The target is a DUF4267 domain-containing protein from Actinomycetes, and the sequence shown may be only one domain of it. The site is a largely nonpolar helical surface, bordered by charged residues and a proline-rich loop.

Target sequence: MERALEVAAGGRVVWGALALAAPGLNLKLAGMSNQDAPELRYLIRVFGSRAIALGLGYLASDPAARRRWRKLCLMVDACDTAAGITHLIRGDVPRATAAGLATITGAYTVLDILALRPTPPETGR

The starting design, an 85-residue minibinder: DDDVRRIEKVAAAMVLSAFEDRLSDGGGSLDDDKDAVRIVIGYYAAALPYPSEPEARLVRRLLRRLDDADSDDEVVAVYRELLAA

The predicted pose of the binder on its target:
Amino acid sequence: MERALEVAAGGRVVWGALALAAPGLNLKLAGMSNQDAPELRYLIRVFGSRAIALGLGYLASDPAARRRWRKLCLMVDACDTAAGITHLIRGDVPRATAAGLATITGAYTVLDILALRPTPPETGR
Amino acid sequence: DDDVRRIEKVAAAMVLSAFEDRLSDGGGSLDDDKDAVRIVIGYYAAALPYPSEPEARLVRRLLRRLDDADSDDEVVAVYRELLAA
Repeated sequence: MERALEVAAGGRVVWGALALAAPGLNLKLAGMSNQDAPELRYLIRVFGSRAIALGLGYLASDPAARRRWRKLCLMVDACDTAAGITHLIRGDVPRATAAGLATITGAYTVLDILALRPTPPETGR
Repeated sequence: DDDVRRIEKVAAAMVLSAFEDRLSDGGGSLDDDKDAVRIVIGYYAAALPYPSEPEARLVRRLLRRLDDADSDDEVVAVYRELLAA
């Protein structure tokens, strides 16, 4: 569990750094090159800095503090996932983009939920 | 944990509001609505590493109902049933 959480945090930092440094690449990967606008690139950069802060905050924290950072990650990931699902329902962004991003952030959300549950780690133990 | 439940309720409210707005506007696609609810059911199931028998039956039943749904009203009904669980 802890190794998966550390990898996820590292992946968040890498993704955030890409968004901060190269927002046009994020648009290309999402198939949204035709929607490339300075306003959108600005917001992607702002997202990137927040993603870096979340990942580094988790990685730099003592084990006792990591639960608090995990709750912050859950808040961000769950709301990002809900936003993706919302836009999938509204049909105002490309379907593959909304579904794909919601899947990625949803996977992070599930990981956050599993990490925060106080239940036994697995059956049989 | 109360914080986890509060966050889940906020996320569910966002999605439900989108359904309510879409029904009032009358636009959109049944396939998109099904995809959205299928994704949410998948998240519910993935968050249950040790599902009880009722939970496992609920997931299978909801996925079957979703696949068979012919209207947005039925799709929203499936989502509301999941939230009530």

Structures and outcomes are all computed, not measured: each change in binding reflects how a model that predicts structures rates the variant's interface. Each step mutates the binder and is compared with the current lead, the best design up to that point.

## Step 1

Q: The starting design has no reliable pose on the target, so its residues have no known contacts. What does M14W + A47L do, enlarging a side chain in each of binder helices 1 and 2?

A: The pair is predicted to diminish binding. The variant has no reliable pose either, so contacts cannot explain the loss.

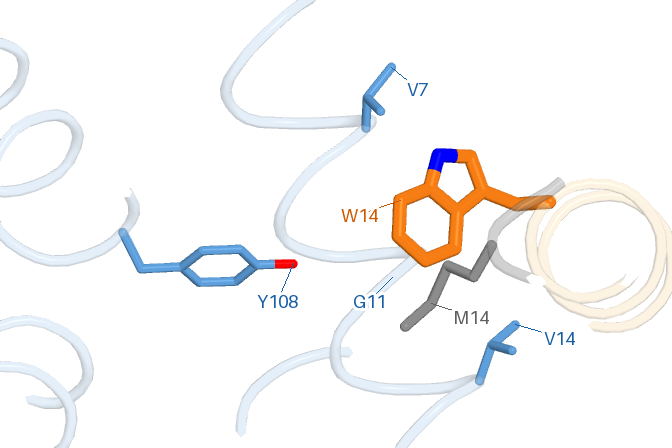
M14W near target V7, G11, V14 and Y108, with the old binder laid onto the new pose (old side chain gray, new one orange, target residues blue). Here and below, any dashes link polar atoms that lie close in one sampled model; a bond that most other predictions lack is treated as absent in the text.

## Step 2

Q: I7T + R22A + A47G + Y50A shrinks side chains in helix 1, helix 2 and the following loop, none with an established partner. How does it fare?

A: The variant is less likely to bind, by the model. Its placement stays uncertain, and no single mutation can be blamed.

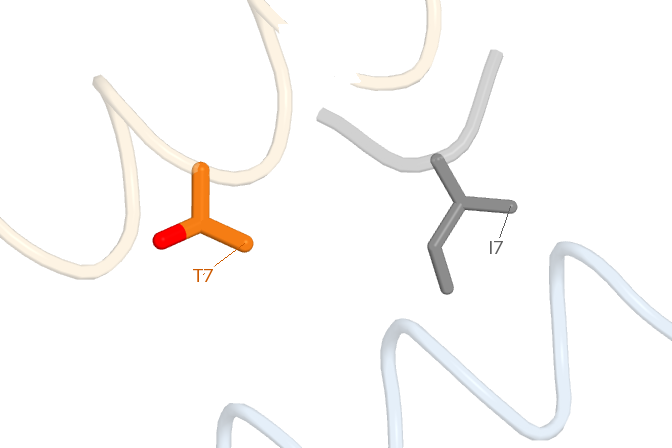
I7T, with the old binder laid onto the new pose and no target residue near enough to draw.

## Step 3

Q: D1A + D33E removes an acidic side chain at the binder's N-terminus and lengthens one in helix 2. Neither has known contacts. What follows?

A: Together they are predicted to diminish binding. No dependable complex emerges to show why.

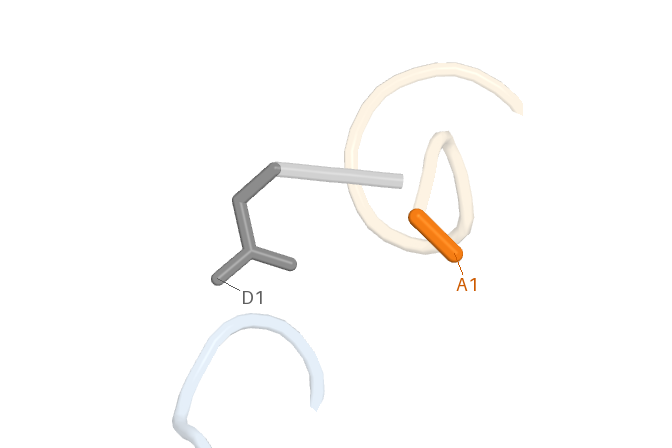
D1A, with the old binder laid onto the new pose and no target residue within drawing range.

## Step 4

Q: F19V + Y50D replaces aromatic residues in helix 1 and the loop after helix 2, both still without defined partners. What is the effect?

A: By the model, this variant is less likely to bind. Losing large nonpolar surfaces could matter, but there is no trustworthy pose to confirm it.

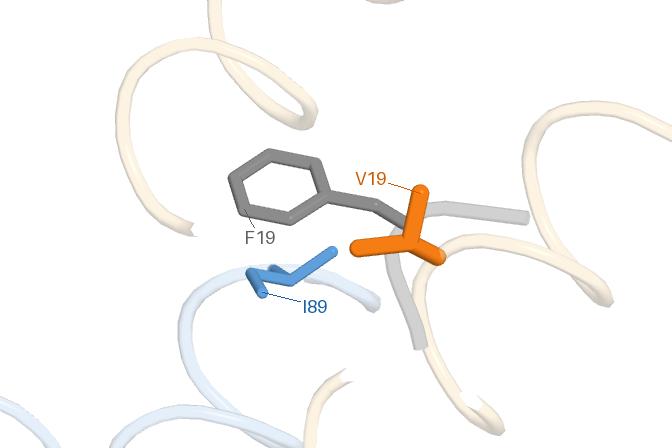
F19V beside target I89.

## Step 5

Q: D35T trades a helix 2 aspartate, whose contacts are unknown, for a neutral threonine. Does it matter?

A: Predicted binding is essentially unchanged, and the pose remains unsettled. The starting design is kept.

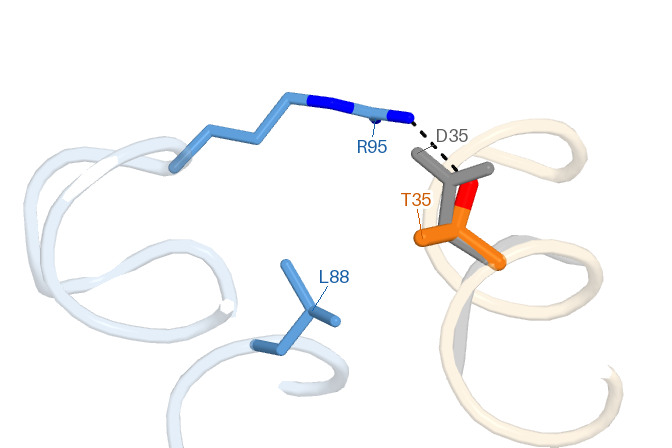
D35T with target L88 and R95.

## Step 6

Q: F19H puts a smaller, more polar ring in helix 1, where the phenylalanine has no assigned partner. What happens?

A: The mutation is predicted to diminish binding, again without a credible pose. The position may prefer a nonpolar side chain, though no contacts support that reading.

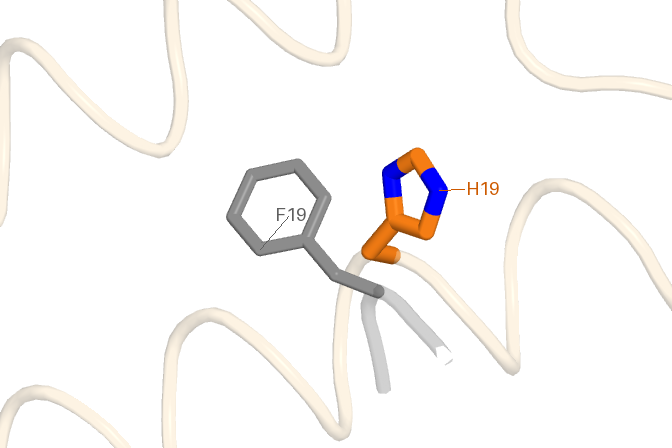
F19H, with the old binder laid onto the new pose and no target residue close enough to show.

## Step 7

Q: Y43I replaces a helix 2 tyrosine, also without known contacts, with a compact aliphatic residue. How does the model respond?

A: Y43I is predicted to boost binding, and the variant becomes the current lead. The binder now has a defined pose, with I43 resting against target G106 and V110. Glycine leaves a shallow hollow on a helix, which plausibly suits isoleucine better than a long ring tipped with a hydroxyl.

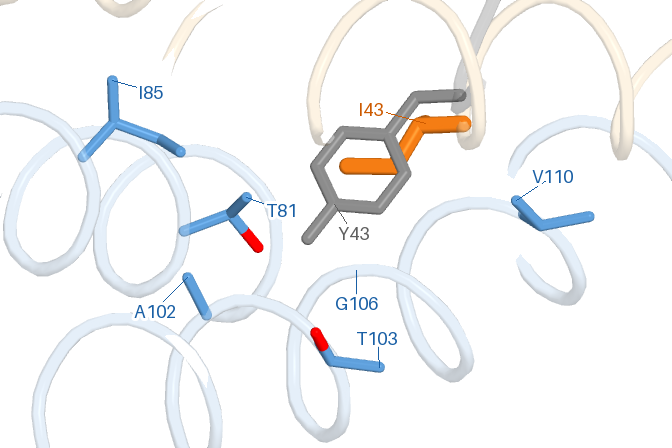
Y43I among target T81, I85, A102, T103, G106 and V110.

## Step 8

Q: Binder V40, in helix 2, lies against target I85. What does trimming it with V40A do?

A: The variant is more likely to bind, by the model, and V40A is carried forward. A40 makes no consistent target contact, and binder I43 loses its contact with target V110. These losses do not explain the gain. Alanine may relieve crowding or steady the helix.

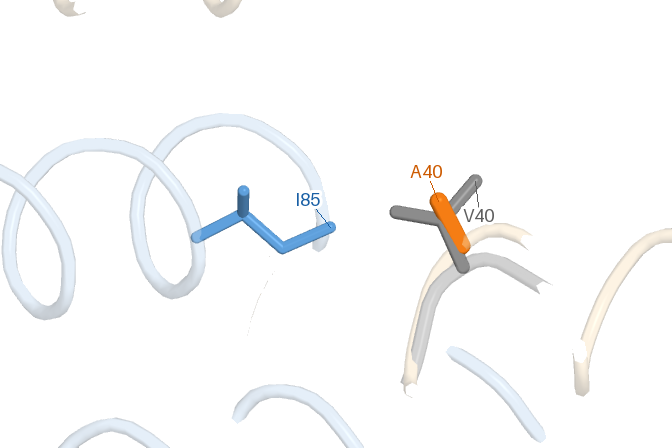
V40A next to target I85.

## Step 9

Q: In the current lead, binder F19 sits against target I89. What comes of F19I, which keeps the position nonpolar?

A: It is predicted to diminish binding sharply, and the defined pose is lost. Like the valine in step 4, isoleucine branches right beside the backbone, which may suit this helical position poorly and limit its reach toward the target.

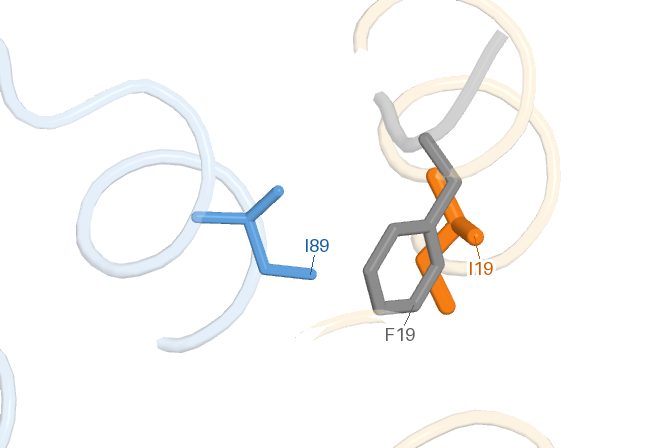
F19I alongside target I89.

## Step 10

Q: Binder A47, at the end of helix 2, makes a backbone hydrogen bond with target R117. What if A47F adds a large ring there?

A: By the model, the variant is far less likely to bind, and it has no reliable pose. A backbone bond does not require alanine, so the old contact offers little explanation. The ring may fit poorly with the interface as it is currently arranged.

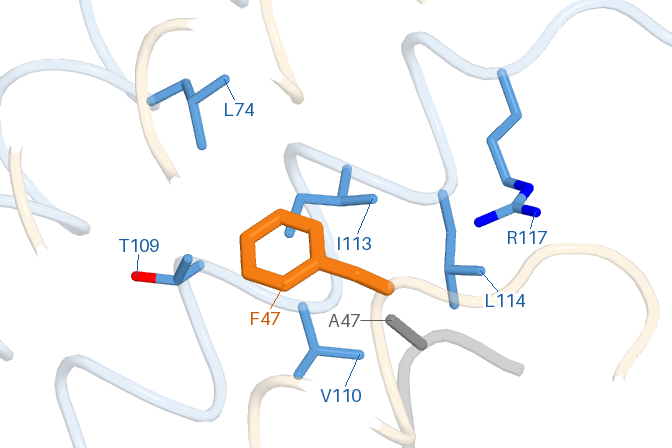
A47F near target L74, T109, V110, I113, L114 and R117, with the variant laid onto the earlier design's pose.

## Step 11

Q: Binder A46, also in helix 2, nestles against target V110. What does the somewhat larger side chain of A46V do?

A: A46V is predicted to diminish binding greatly, leaving no settled pose. The helices probably approach too closely here for valine's extra methyl groups, and valine is also a poorer helix former.

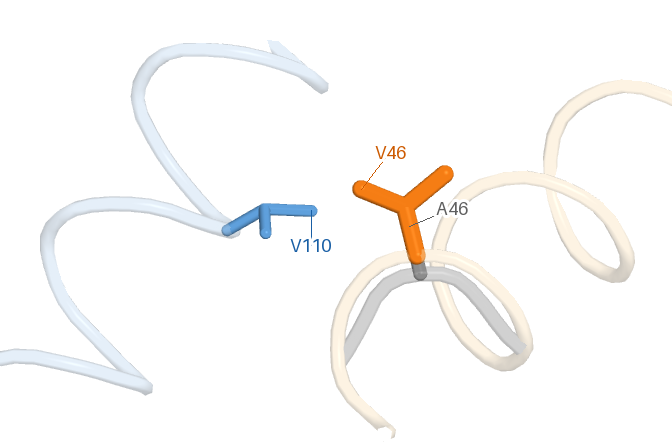
A46V facing target V110.

## Step 12

Q: Binder V15 contacts target A82 and I85, D33 grazes target I89, I43 covers target G106, and A47 has its backbone bond to target R117. How does V15T + D33R + I43T + A47K fare?

A: The variant is much less likely to bind, by the model, and cannot be placed with confidence. The threonines bring hydroxyls to nonpolar contacts, and the added positive charges may be unwelcome at a site bordered by arginines. Their separate effects are unknown.

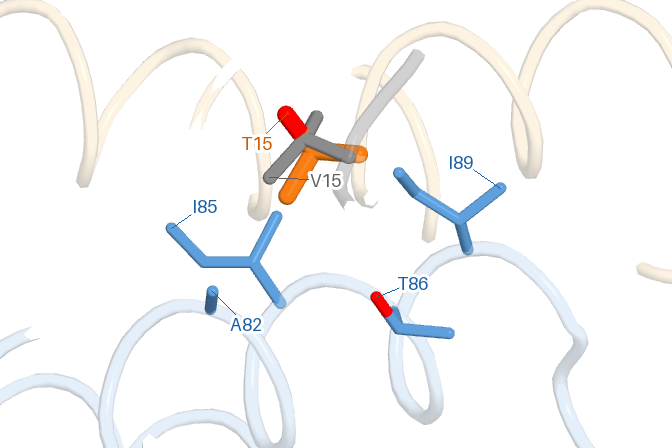
V15T with target A82, I85, T86 and I89.

## Step 13

Q: Early in helix 2, binder D32 touches target L88, and both D32 and D35 form salt bridges with target R95. What does D32N + D35E do?

A: The pair is predicted to boost binding and joins the current lead. N32 gives up the salt bridge but still touches target L88 and now hydrogen-bonds to its backbone. The longer E35 keeps its bridge to target R95 and also lies against L88. Asparagine's amide can donate a hydrogen bond where aspartate cannot, and glutamate offers more carbon for packing, so either could contribute.

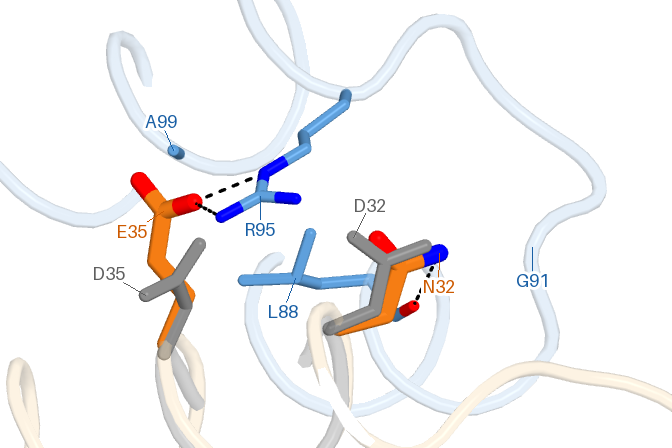
D32N + D35E with target L88, G91, R95 and A99.

## Step 14

Q: Binder V10 only brushes target C79, and A11 only brushes target A78 and A82. Binder A47 has its backbone bond to target R117, which the loop residue L48 just reaches. What is the result of V10M + A11F + A47F + L48Q?

A: The model rates the variant more likely to bind, and all four mutations are kept. M10 now presses on target C79, F11 spreads over target A78, T81, A82 and I85, and F47 meets target L74 and I113. Backbone hydrogen bonds to target R117 now come from Q48 and A46.

Elsewhere, binder R22 gains a hydrogen bond to the backbone of target I89, and I43 reaches target T109. Binder M14, V15 and I39 lose contact with target A83, A82 and A99, respectively. Larger nonpolar side chains probably fill loosely packed space as the binder resettles. A47F alone was strongly unfavorable in step 10, so its effect seems to depend on the other changes.

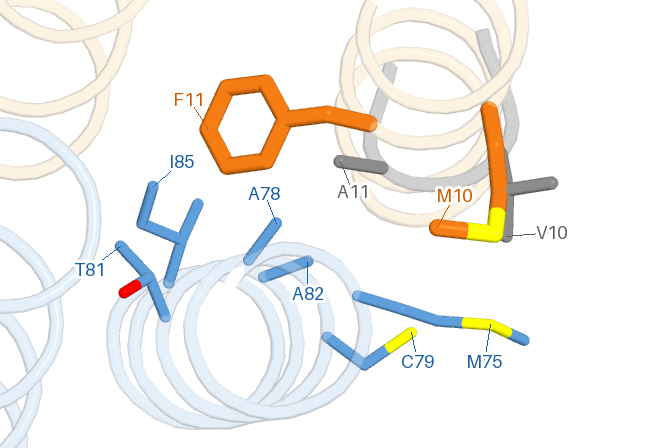
A11F and V10M against target M75, A78, C79, T81, A82 and I85.

## Step 15

Q: Binder M14, in helix 1, rests on target A82, and I39, in helix 2, rests on target I85. What does shortening both with M14V + I39V do?

A: This is predicted to diminish binding. Each valine keeps the same partner, so the contacts alone do not account for the drop. The shorter side chains may bury less surface, or valine may weaken the helices.

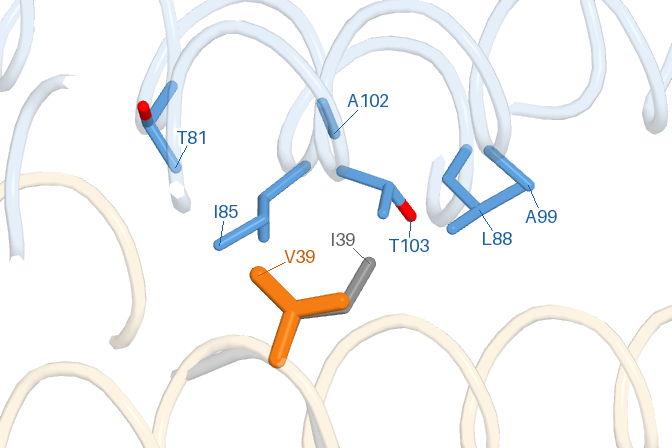
I39V amid target T81, I85, L88, A99, A102 and T103.

## Step 16

Q: Binder F19 still lies against target I89. What happens with F19L?

A: The variant is about as likely to bind, by the model, and the current lead keeps F19. L19 maintains the contact with target I89, so a ring seems unnecessary. Leucine is nonpolar, unlike histidine, and branches farther out than valine or isoleucine. That may explain its tolerance, although those residues were tried in earlier designs.

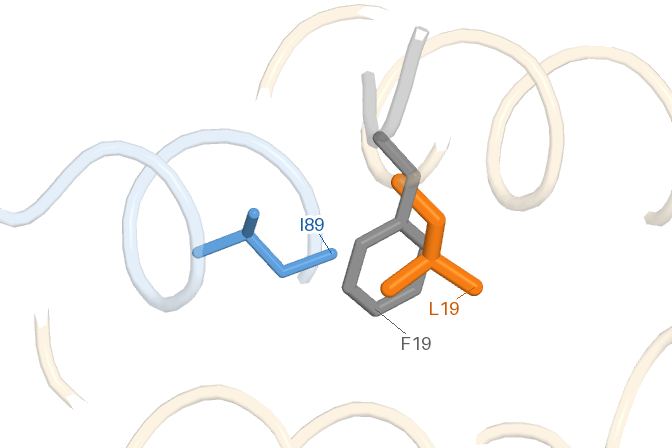
F19L next to target I89.

## Step 17

Q: Binder F19 and R22 contact target I89, with R22 hydrogen-bonding to its backbone. Binder N32 touches target L88 and hydrogen-bonds to its backbone and to target R95, while I43 meets target T81, G106 and T109. What does F19M + R22W + N32P + I43L do?

A: The set is predicted to diminish binding severely, and the pose is no longer dependable. Proline cannot make asparagine's side-chain hydrogen bonds, tryptophan is a poor substitute for arginine, and leucine reshapes a key nonpolar contact. Any of the four mutations could be responsible.

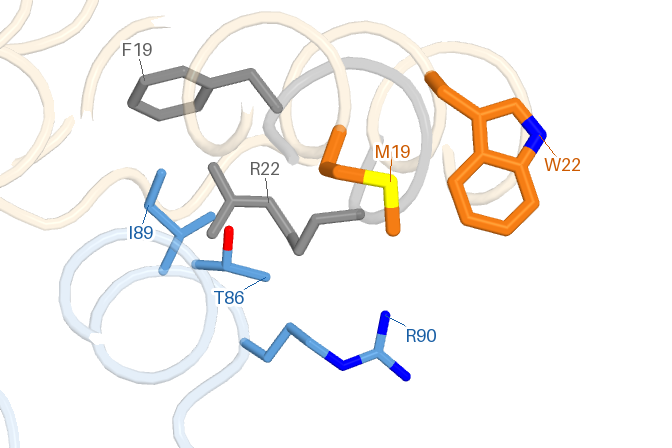
R22W and F19M near target T86, I89 and R90, with the variant laid onto the earlier design's pose.

## What the target wants

The best design is the one from step 14, carrying V10M + A11F + D32N + D35E + V40A + Y43I + A47F + L48Q. By the model, it is far more likely to bind than the start, and its interface is predicted with confidence.

Final sequence: DDDVRRIEKMFAAMVLSAFEDRLSDGGGSLDNDKEAVRIAIGIYAAFQPYPSEPEARLVRRLLRRLDDADSDDEVVAVYRELLAA

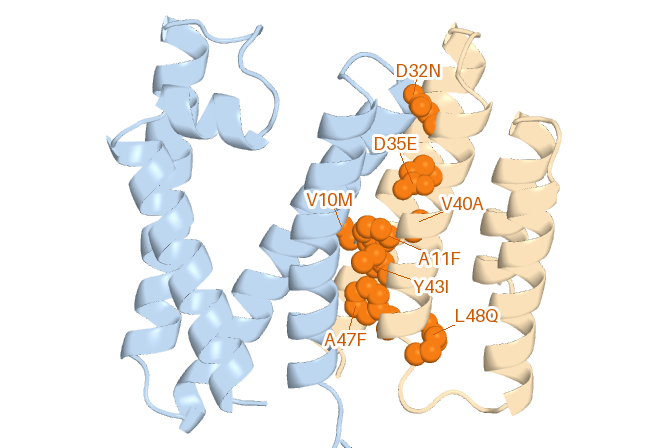
The whole final complex, with the target pale blue, the binder pale orange and side chains that differ from the start as orange spheres.

The predictions favor two binder helices with a well-fitted nonpolar face. On helix 1, V4 and I7 meet target L74, while M10, F11, M14 and V15 cover the target from A78 to I85. Position 19 takes phenylalanine or leucine against target I89. On helix 2, the model favors isoleucine at 43 over target G106 and alanine at 40 and 46. I39 meets target I85, and F47 meets target L74 and I113, though that ring is favored only alongside other mutations.

Polar contacts line the modelled rim. Binder R22 and N32 hydrogen-bond to the target backbone at I89 and L88, E35 lies on target L88, and A46 and Q48 engage target R117 through backbone bonds. Binder D1 and D3, never tested singly, pair with target K71, and Y50 rests on target P118 and P120.

The predictions argue against tyrosine at 43, valine at 40 or 46, and isoleucine or histidine at 19. Less certainly, since these changes came in groups, they disfavor shortening both 14 and 39, making 15 and 43 polar, and removing the hydrogen-bonding side chains at 22 and 32.